Side-chain changes in an antibody Fv against a Fusarium cyanovirin-N domain-containing protein

Target sequence, possibly one domain of the protein: MRPLSLLMALLPLSGAVKFELIKGTCDTGFHPEVPGSWSYGLIKRVGDDGCSGCNLQMERSDGVWYGRSPCNPCDGGIIYEFVPNGSGRNIYRAGNRNQIIGHCEGRNGPNSVCNGWNYSCSGAIHYICSVDEC

Starting Fv, heavy and light variable domains: VH: QVQLVQSGAEVKKPGSSVKVSCKASGYTFFFNDIHWVRQAPGQGLEWIGVILLFDGQAAYNQKFKGRATITADKSTSTAYMELSSLRSEDTAVYYCARGAISSTPSDGGYDVWGQGTLVTVSS VL: QIQLTQSPSSLSASVGDRVTITCSASSSVSDIYWYQQKPGKAPKAWIYKTSTLASGVPSRFSGSGSGTDYTLTISSLQPEDFATYYCQQTDSYNVTFGGGTKVEIK

A model of the two together, with the target as the first chain:
Amino acid sequence: MRPLSLLMALLPLSGAVKFELIKGTCDTGFHPEVPGSWSYGLIKRVGDDGCSGCNLQMERSDGVWYGRSPCNPCDGGIIYEFVPNGSGRNIYRAGNRNQIIGHCEGRNGPNSVCNGWNYSCSGAIHYICSVDEC
Amino acid sequence: QVQLVQSGAEVKKPGSSVKVSCKASGYTFFFNDIHWVRQAPGQGLEWIGVILLFDGQAAYNQKFKGRATITADKSTSTAYMELSSLRSEDTAVYYCARGAISSTPSDGGYDVWGQGTLVTVSS
Amino acid sequence: QIQLTQSPSSLSASVGDRVTITCSASSSVSDIYWYQQKPGKAPKAWIYKTSTLASGVPSRFSGSGSGTDYTLTISSLQPEDFATYYCQQTDSYNVTFGGGTKVEIK
């Protein structure tokens, strides 16, 4: 029988929150008068609409991604750092690399399609993350 | 609850400018475009323009090009519409509206509207 | 730009009547959106993409059409349905609305 302390470590933690990290592209080429193309990153809660969430900054030369917690309005709350670690990412509070507060595992999810006025966006899940602090 | 909350009513003189704000709450202000529409007293709806929030690009009804400026501040989840060189015929209720996002192409319908801002232009 | 002509501009009807409102586009559009507006209130989304009812819209409402000719139908008019209905197109960069159809109690 496994020790009780090991079984307690397998239970989900109170306050643990799961996020999806999405990477995608948008195009406005439906109408020639407003041309454009851009890439985006998104951090959203698991289960939320695939077209919701907060901006995820990617494209740093060091490979670190930054995003504000979607548990709050995107102008408040914690700023996370998602630092590469093997095939996944360790999560830190921005500016504090001394304490890991979560982990991301690589995942190829289905595409989400987000259409609005004169634009279409397509993105896919790249990571599923768990964080201790929301 | 998703909401768009607009600034209060304004009384303006001809030749001046007005800037109406539209603060989004209850959702993450990222993908949805924000449209501006006005309604003169007893009249129908007239589209002014739109802002694509991701890159800040705006597009305008050609009638208002040169007079209307639509902007947004993502850090405060707020869109703005400024109309300059006001005339008495600009008296209207000004609405902001959120463009719907869907998985099907060519969606441009509005799923949430602000409460409206009355702008009165009189001498 | 694409003009939308709604017909009729107003109508009077009794509770229980079947009501049909038309929206004609000056050139072909992909879909039409419908809004309900009551006096002193902002418009509400009513029908998306020609035929999809917005959340909370009663099933007595329906939308149909294609190309240039679109309709909103109320199968059995209720007291809460008295309002002005607007159609909208979004295919052109100048988004346009129809002139509205005011539905009044007889």
């Amino acid at each position: 029988m496994r020790p009780l302390s090991l079984l307690m470590a397998l239970l989900p933690l109170s306050g643990a929150v799961k996020f999806e990290l999405i990477k995608g592209t948008c195009d406005t080429g439906f109408h020639p008068e407003v041309p454009g193309s851009w890439s985006y990153g998104l951090i959203k809660r698991v289960g939320d609409d695939g077209c919701s969430g907060c901006n995820l900054q990617m494209e740093r030369s060091d490979g670190v991604w930054y995003g504000r917690s979607p548990c709050n309005p995107c102008d408040g709350g914690i700023i996370y750092e998602f630092v590469p670690n093997g095939s996944g990412r360790n999560i830190y509070r921005a500016g504090n690399r001394n304490q890991i507060i979560g982990h991301c595992e690589g995942r190829n999810g289905p595409n989400s399609v987000c259409n609005g006025w004169n634009y279409s966006c397509s993105g896919a899940i790249h990571y599923i993350c768990s964080v201790d602090e929301c | 609850q998703v909401q768009l909350v607009q600034s209060g009513a304004e009384v303006k003189k001809p030749g001046s400018s007005v800037k109406v704000s539209c603060k989004a709450s209850g959702y993450t202000f990222f993908f949805n475009d924000i449209h501006w529409v006005r309604q003169a007293p007893g009249q129908g709806l007239e589209w002014i323009g739109v802002i694509l929030l991701f890159d800040g690009q705006a597009a305008y009804n050609q009638k208002f090009k040169g007079r209307a400026t639509i902007t947004a501040d993502k850090s405060t989840s707020t869109a703005y519409m400024e109309l300059s060189s006001l005339r008495s015929e600009d008296t209207a209720v000004y609405y902001c509206a959120r463009g719907a996002i869907s998985s099907t192409p060519s969606d441009g319908g509005y799923d949430v509207w602000g409460q409206g801002t009355l702008v009165t232009v009189s001498s | 730009q694409i003009q939308l002509t709604q017909s009729p501009s107003s109508l009077s009807a009794s509770v229980g009547d079947r009501v049909t409102i038309t929206c004609s586009a000056s050139s072909s559009v992909s879909d039409i959106y419908w809004y309900q507006q009551k006096p002193g209130k902002a418009p509400k989304a009513w029908i998306y993409k020609t035929s999809t009812l917005a959340s909370g819209v009663p099933s007595r409402f329906s939308g149909s059409g294609s190309g240039t000719d679109y309709t909103l139908t109320i199968s059995s008019l209720q007291p809460e349905d008295f309002a002005t209905y607007y159609c909208q197109q979004t295919d052109s960069y100048n988004v346009t609305f129809g002139g509205g159809t005011k539905v009044e109690i007889k």

The starting Fv met the target at an aromatic surface formed by strand residues Trp38, Tyr40 and Tyr119 and loop residue Trp117. The heavy chain made most of the contacts, with CDR-H3 hydrogen-bonded to target Asn115. Numbering is sequential along each chain, rather than by an antibody scheme. All structures and effects on binding were computed, not measured.

1. The first mutant changed heavy Phe29 to Ser in CDR-H1, where the ring had no steady target contact. The predicted verdict was strongly stabilizing for binding, and the mutant became the incumbent, the best design so far and the base for further changes. The serine grazed target Cys51, Ser52 and Gly53, while the backbones of heavy Gly26 and Thr28 gained hydrogen bonds to target Asp75 and Gly53, respectively. Heavy Phe31 lost contacts, but removing the bulky ring plausibly let CDR-H1 settle against the target's loops.

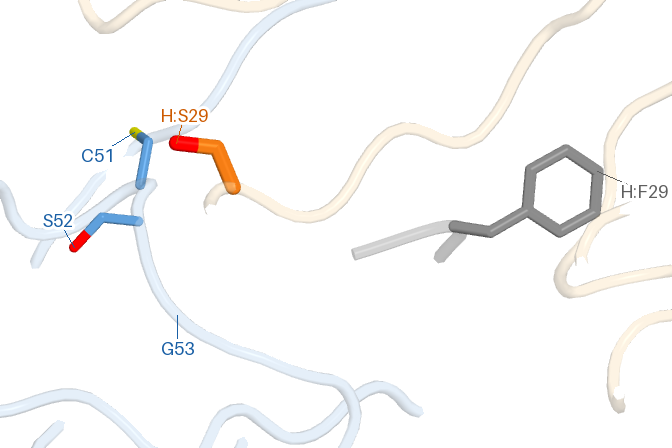
Heavy Phe29 (gray) to Ser (orange) beside target Cys51, Ser52 and Gly53 (blue), with the old binder laid onto the new pose. Only one of the repeated predictions is pictured each time, with dashes for its possible hydrogen bonds; a bond that most other predictions lack is treated as absent in the text.

2. Heavy Ser106 to Gly and light Ser92 to Met replaced residues that brushed target Asn115 and His31, respectively. The pair probably left the Fv binding far less tightly in the model, and was dropped. No reliable pose emerged to explain this or to separate the changes.

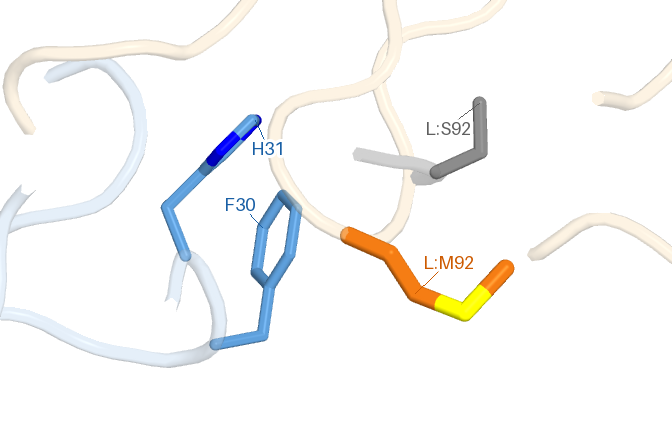
Light Ser92 to Met near target Phe30 and His31, with the mutant laid onto the earlier pose.

3. Heavy Ile101 to Val shortened a side chain resting on target Cys114, Asn115 and Tyr119, while light Asn94 to Pro replaced one without lasting contact. By the model's reckoning, this was a much weaker binder than the incumbent, which stood. The complex could not be placed with confidence. Lost hydrophobic packing or proline's backbone constraint could have been responsible.

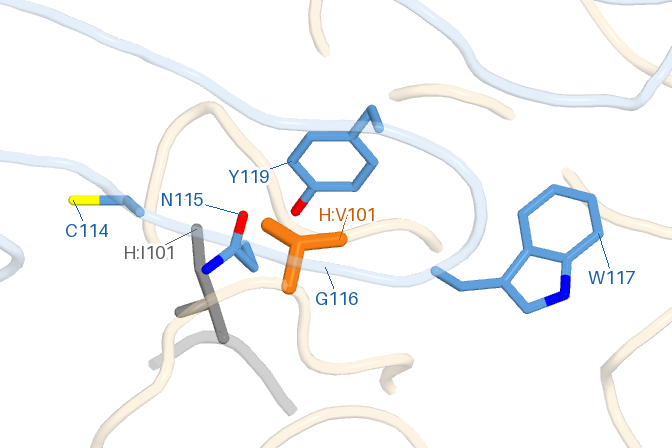
Heavy Ile101 to Val near target Cys114, Asn115 and Tyr119, superposed on the earlier pose.

4. Heavy Gln57 to Ile removed a CDR-H2 side chain that lay against target Val34 and hydrogen-bonded to the backbone of target Pro35. The computed verdict was roughly neutral for binding, and the change was not kept. Isoleucine only skimmed target Val34, Pro35 and Gly36. Gains elsewhere, including heavy Trp47 against target Trp117, may have offset the lost bond.

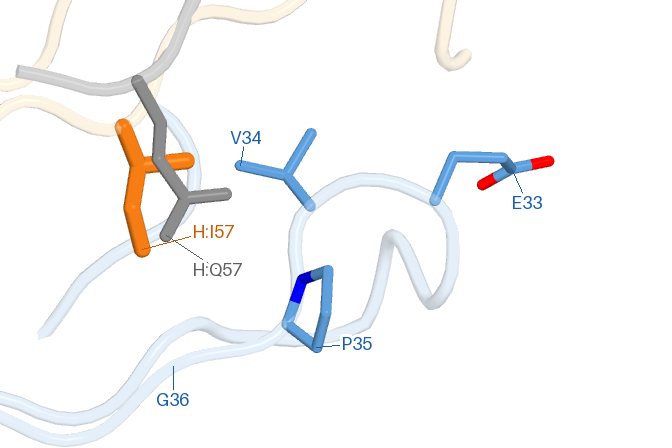
Heavy Gln57 to Ile beside target Glu33, Val34, Pro35 and Gly36.

5. Heavy Asp107 to Ala removed a CDR-H3 carboxylate at the fringe of target Asn115, Gly116 and Trp117. Binding was predicted to be tighter, and the change was carried forward. Alanine packed against target Asn115 and Gly116, and the backbone of heavy Ser102 gained a hydrogen bond to that asparagine. A methyl group presumably fitted here without the cost of stripping water from a charge.

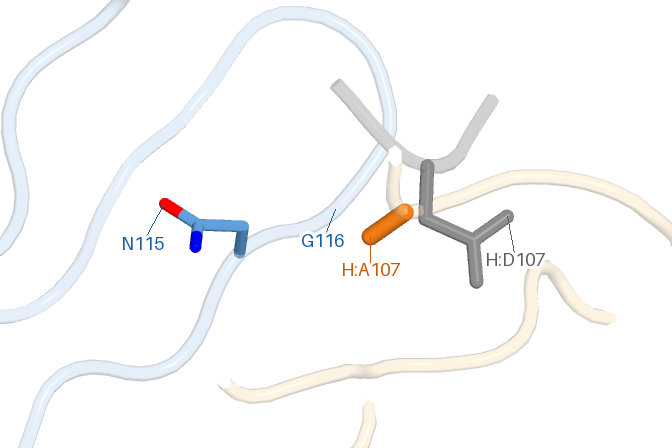
Heavy Asp107 to Ala beside target Asn115 and Gly116.

6. Heavy Leu52 to Val was combined with heavy Gln57 to Tyr. The leucine had touched target Tyr119, and the glutamine target Val34 and Pro35. The model rated this a far weaker binder, so the incumbent remained. Valine still reached target Tyr119 and the new tyrosine met target Trp117, but the pose shifted and heavy Phe30 left target Cys114 and Cys121. Redistributing bulk in CDR-H2 may have unseated CDR-H1.

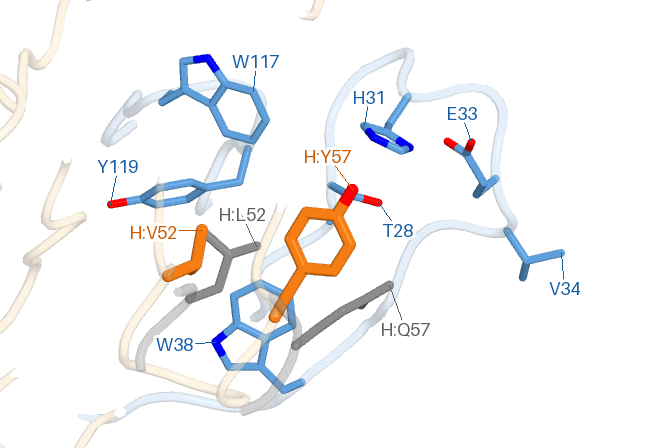
Heavy Leu52 to Val and Gln57 to Tyr among target Val34, Trp38, Trp117 and Tyr119.

7. Heavy Asp33 to Ser came with heavy Ser103 to Gly. The aspartate had packed against and hydrogen-bonded to target Tyr119, and the backbone of heavy Ser103 had bonded to target Asn115. The predicted verdict was strongly destabilizing, and neither change was retained. Both hydrogen bonds disappeared and the Fv moved. Serine may have been too short to hold the tyrosine, or glycine may have loosened CDR-H3.

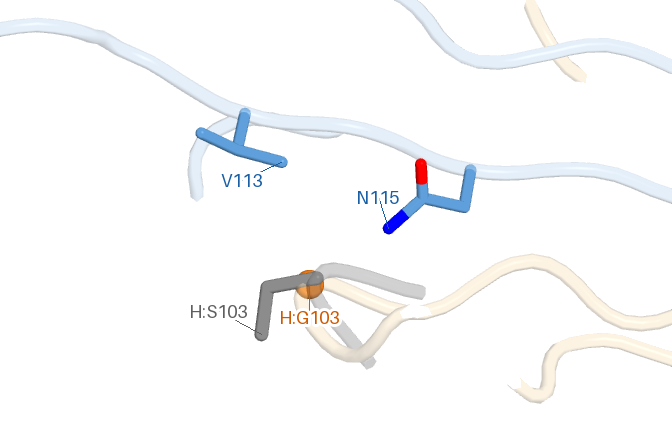
Heavy Ser103 to Gly near target Val113 and Asn115.

8. Heavy Thr28 to Val and heavy Ser102 to Thr altered residues whose backbones bonded to target Gly53 and Asn115, respectively. The mutant was expected to bind less tightly and was set aside. Heavy Thr102 kept its backbone pairing, but the valine did not, and heavy Gly26 and Tyr27 lost their bonds to target Asp75 and Cys74. The losses suggested a disturbed CDR-H1, although this mutant could not apportion the effect.

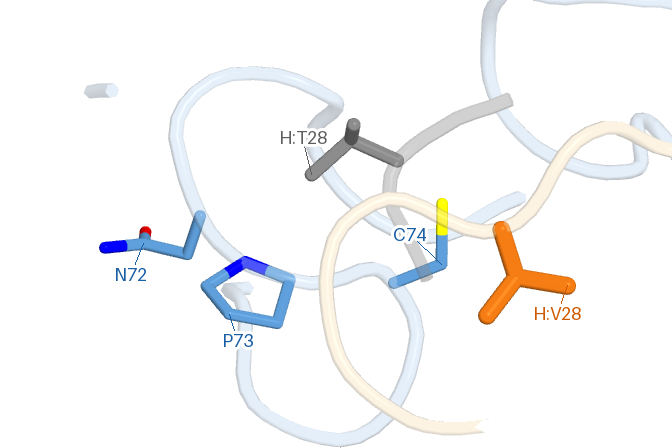
Heavy Thr28 to Val near target Asn72, Pro73 and Cys74.

9. Heavy Phe54 to Trp, heavy Asp55 to Asn and light Tyr93 to Thr were made together. The phenylalanine had contacted target Trp38 and Tyr40, the aspartate target Trp38, and the tyrosine target His31 and Glu33. By the model's reckoning, the mutant was a stronger binder, and it became the incumbent. The new tryptophan spanned target Cys26, Trp38 and Tyr119, while asparagine kept target Trp38 and threonine kept target His31. The broader ring may have suited this aromatic surface, but no change was tested alone.

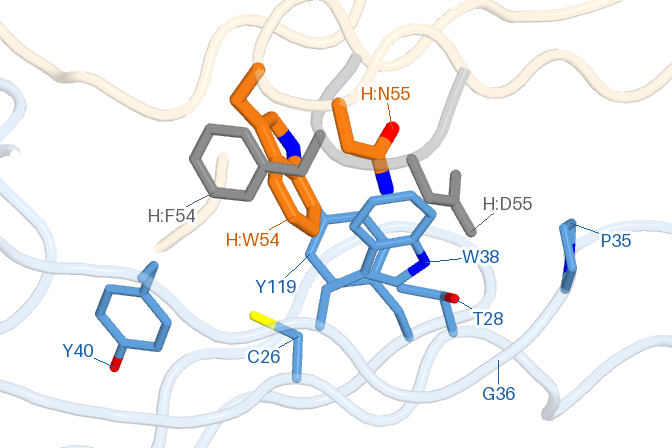
Heavy Phe54 to Trp and Asp55 to Asn near target Cys26, Trp38, Tyr40 and Tyr119.

10. This mutant combined heavy Tyr27 to Met, heavy Phe31 to Val and light Thr90 to Val. The tyrosine had rested on target Cys74 and Asp75, and the phenylalanine on target Cys26, Tyr40, Leu42 and Cys121; the threonine had no steady partner. The computed verdict was strongly destabilizing, and the incumbent held. Methionine retained target Cys74 and light Val90 grazed target Trp117, but heavy Val31 made no lasting contact. Uncovering that hydrophobic patch was a plausible, though unisolated, cause.

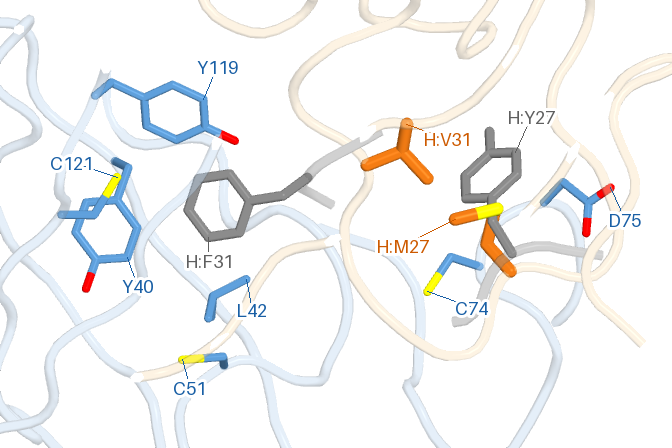
Heavy Tyr27 to Met and Phe31 to Val with target Tyr40, Leu42, Cys74, Asp75 and Cys121.

11. Heavy Phe30 to Leu, Asp33 to Val and Ala100 to Trp were introduced together. The phenylalanine had packed against target Leu42 and Asn55, the aspartate had bonded to target Tyr119, and the alanine had brushed target Asn115. Modelled binding was far less tight, and the mutant was discarded. Leucine preserved the old contacts and tryptophan remained peripheral, while valine touched target Tyr119 without a hydrogen bond. That loss, or crowding by the tryptophan, may have accounted for the result.

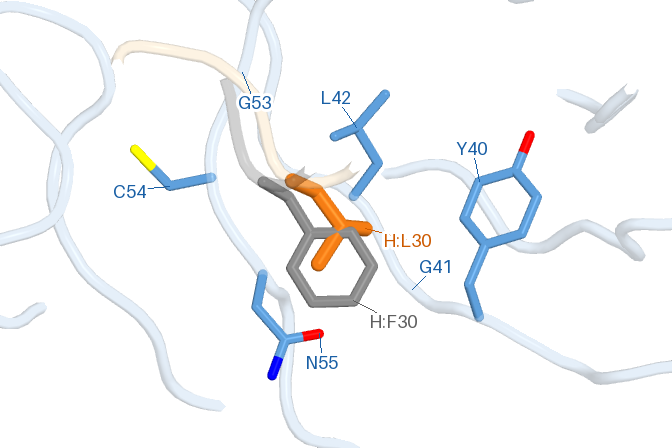
Heavy Phe30 to Leu beside target Tyr40, Leu42, Gly53 and Asn55.

12. Light Val95 to Ile enlarged a CDR-L3 residue that only just reached target Trp117. The model judged the mutant about as good a binder as the incumbent, and valine stayed. Isoleucine lay more fully against the ring, but the extra contact apparently added little.

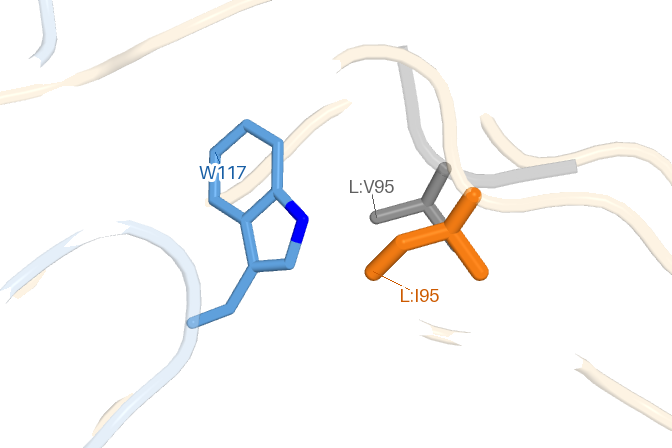
Light Val95 to Ile beside target Trp117.

13. Heavy Thr28 to Val was made alone, at the residue whose backbone paired with target Gly53. The predicted verdict was strongly destabilizing, and threonine was retained. As in mutant 8, that pairing vanished along with the neighbouring bonds to target Cys74 and Asp75. Because valine resembles threonine in shape but lacks its hydroxyl, that group probably helped to position the CDR-H1 backbone.

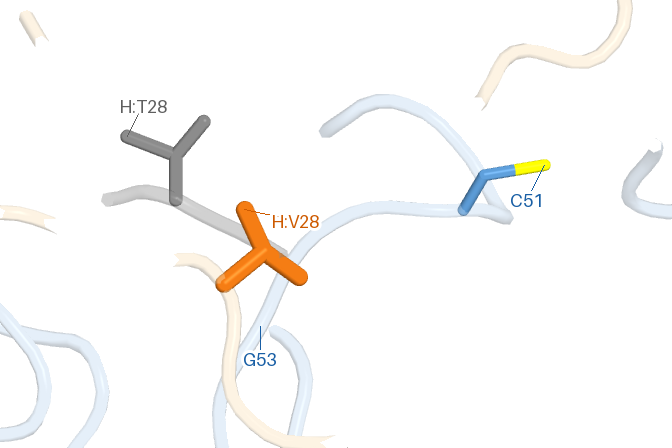
Heavy Thr28 to Val near target Cys51 and Gly53, with the old binder laid onto the new pose.

14. Heavy Asp33 to Asn altered the hydrogen-bond partner of target Tyr119, and heavy Ser103 to Gly replaced a residue now skimming target Asp49, Cys51 and Val113. The pair was expected to leave binding much weaker, and was not adopted. No dependable pose was obtained. Since mutant 7 shared both the glycine and the loss of the carboxylate, either could have underlain the two results.

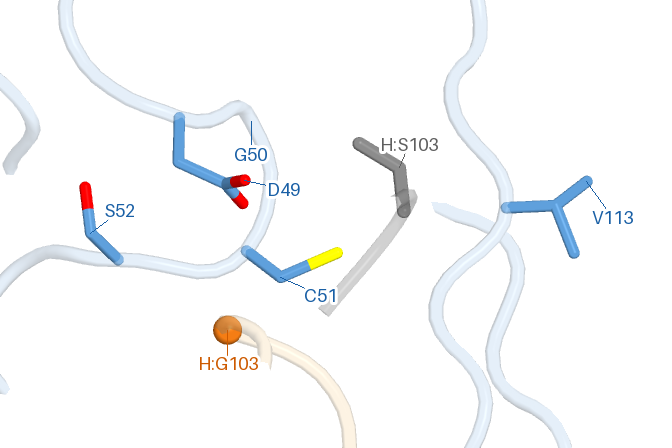
Heavy Ser103 to Gly near target Asp49, Cys51 and Val113, superposed on the earlier pose.

15. Heavy Asn32 to Ile and heavy Pro105 to Glu replaced residues without steady target contacts. By the model's reckoning, the mutant was a stronger binder than the incumbent, and replaced it. Isoleucine still made no lasting contact, but the glutamate backbone bonded to target Asn115, and heavy Ser103 bonded to target Asp49. Removing proline frees a backbone amide and may have let CDR-H3 adjust, although an indirect contribution from isoleucine could not be excluded.

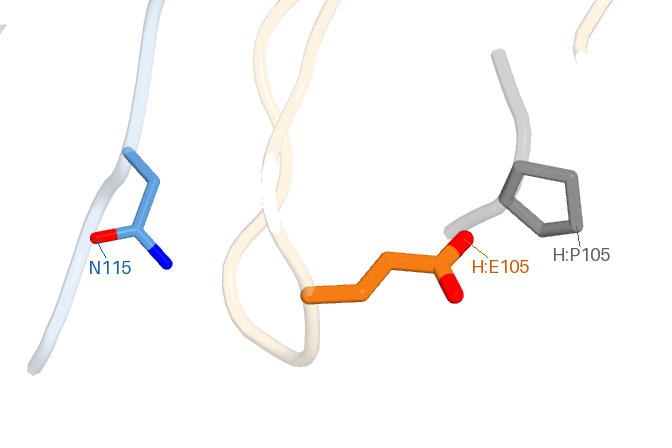
Heavy Pro105 to Glu beside target Asn115, with the old binder laid onto the new pose.

Mutant 15 was the best design overall, with a confidently modelled interface and predicted binding far better than that of the starting Fv. It carried heavy Phe29 to Ser, Asn32 to Ile, Phe54 to Trp, Asp55 to Asn, Pro105 to Glu and Asp107 to Ala, together with light Tyr93 to Thr.

Final Fv sequence: VH: QVQLVQSGAEVKKPGSSVKVSCKASGYTSFFIDIHWVRQAPGQGLEWIGVILLWNGQAAYNQKFKGRATITADKSTSTAYMELSSLRSEDTAVYYCARGAISSTESAGGYDVWGQGTLVTVSS VL: QIQLTQSPSSLSASVGDRVTITCSASSSVSDIYWYQQKPGKAPKAWIYKTSTLASGVPSRFSGSGSGTDYTLTISSLQPEDFATYYCQQTDSTNVTFGGGTKVEIK

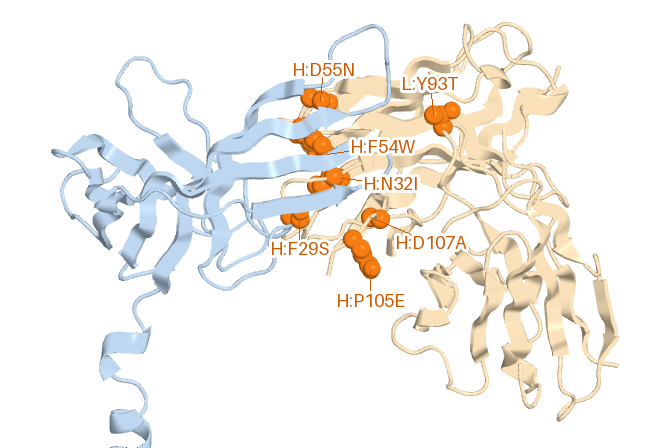
The whole final complex, with the target pale blue, the Fv pale orange and side chains differing from the start as orange spheres.

The predictions favored a CDR-H1 whose backbone bonded to target Gly53, Cys74 and Asp75, supported by the small polar residues heavy Thr28 and Ser29. They also favored a small, uncharged heavy Ala107 against target Gly116. These preferences rested on single changes.

Less directly, the predictions favored aromatic heavy Phe30, Phe31 and Trp54 over the target's hydrophobic strands, heavy Leu52 and hydrogen-bonding Asp33 at target Tyr119, and hydrophobic heavy Ile101 against target Cys51 and Cys114. The backbones of heavy Ser102 and Glu105 held target Asn115, while both chains surrounded target Trp117. Isoleucine at heavy 57 or light 95 brought no predicted gain. The clearest things to avoid were valine at heavy 28, phenylalanine at heavy 29 and aspartate at heavy 107, followed by combinations that shrank heavy Phe31, Leu52 or Ile101, replaced heavy Asp33, or put glycine at heavy 103 or 106.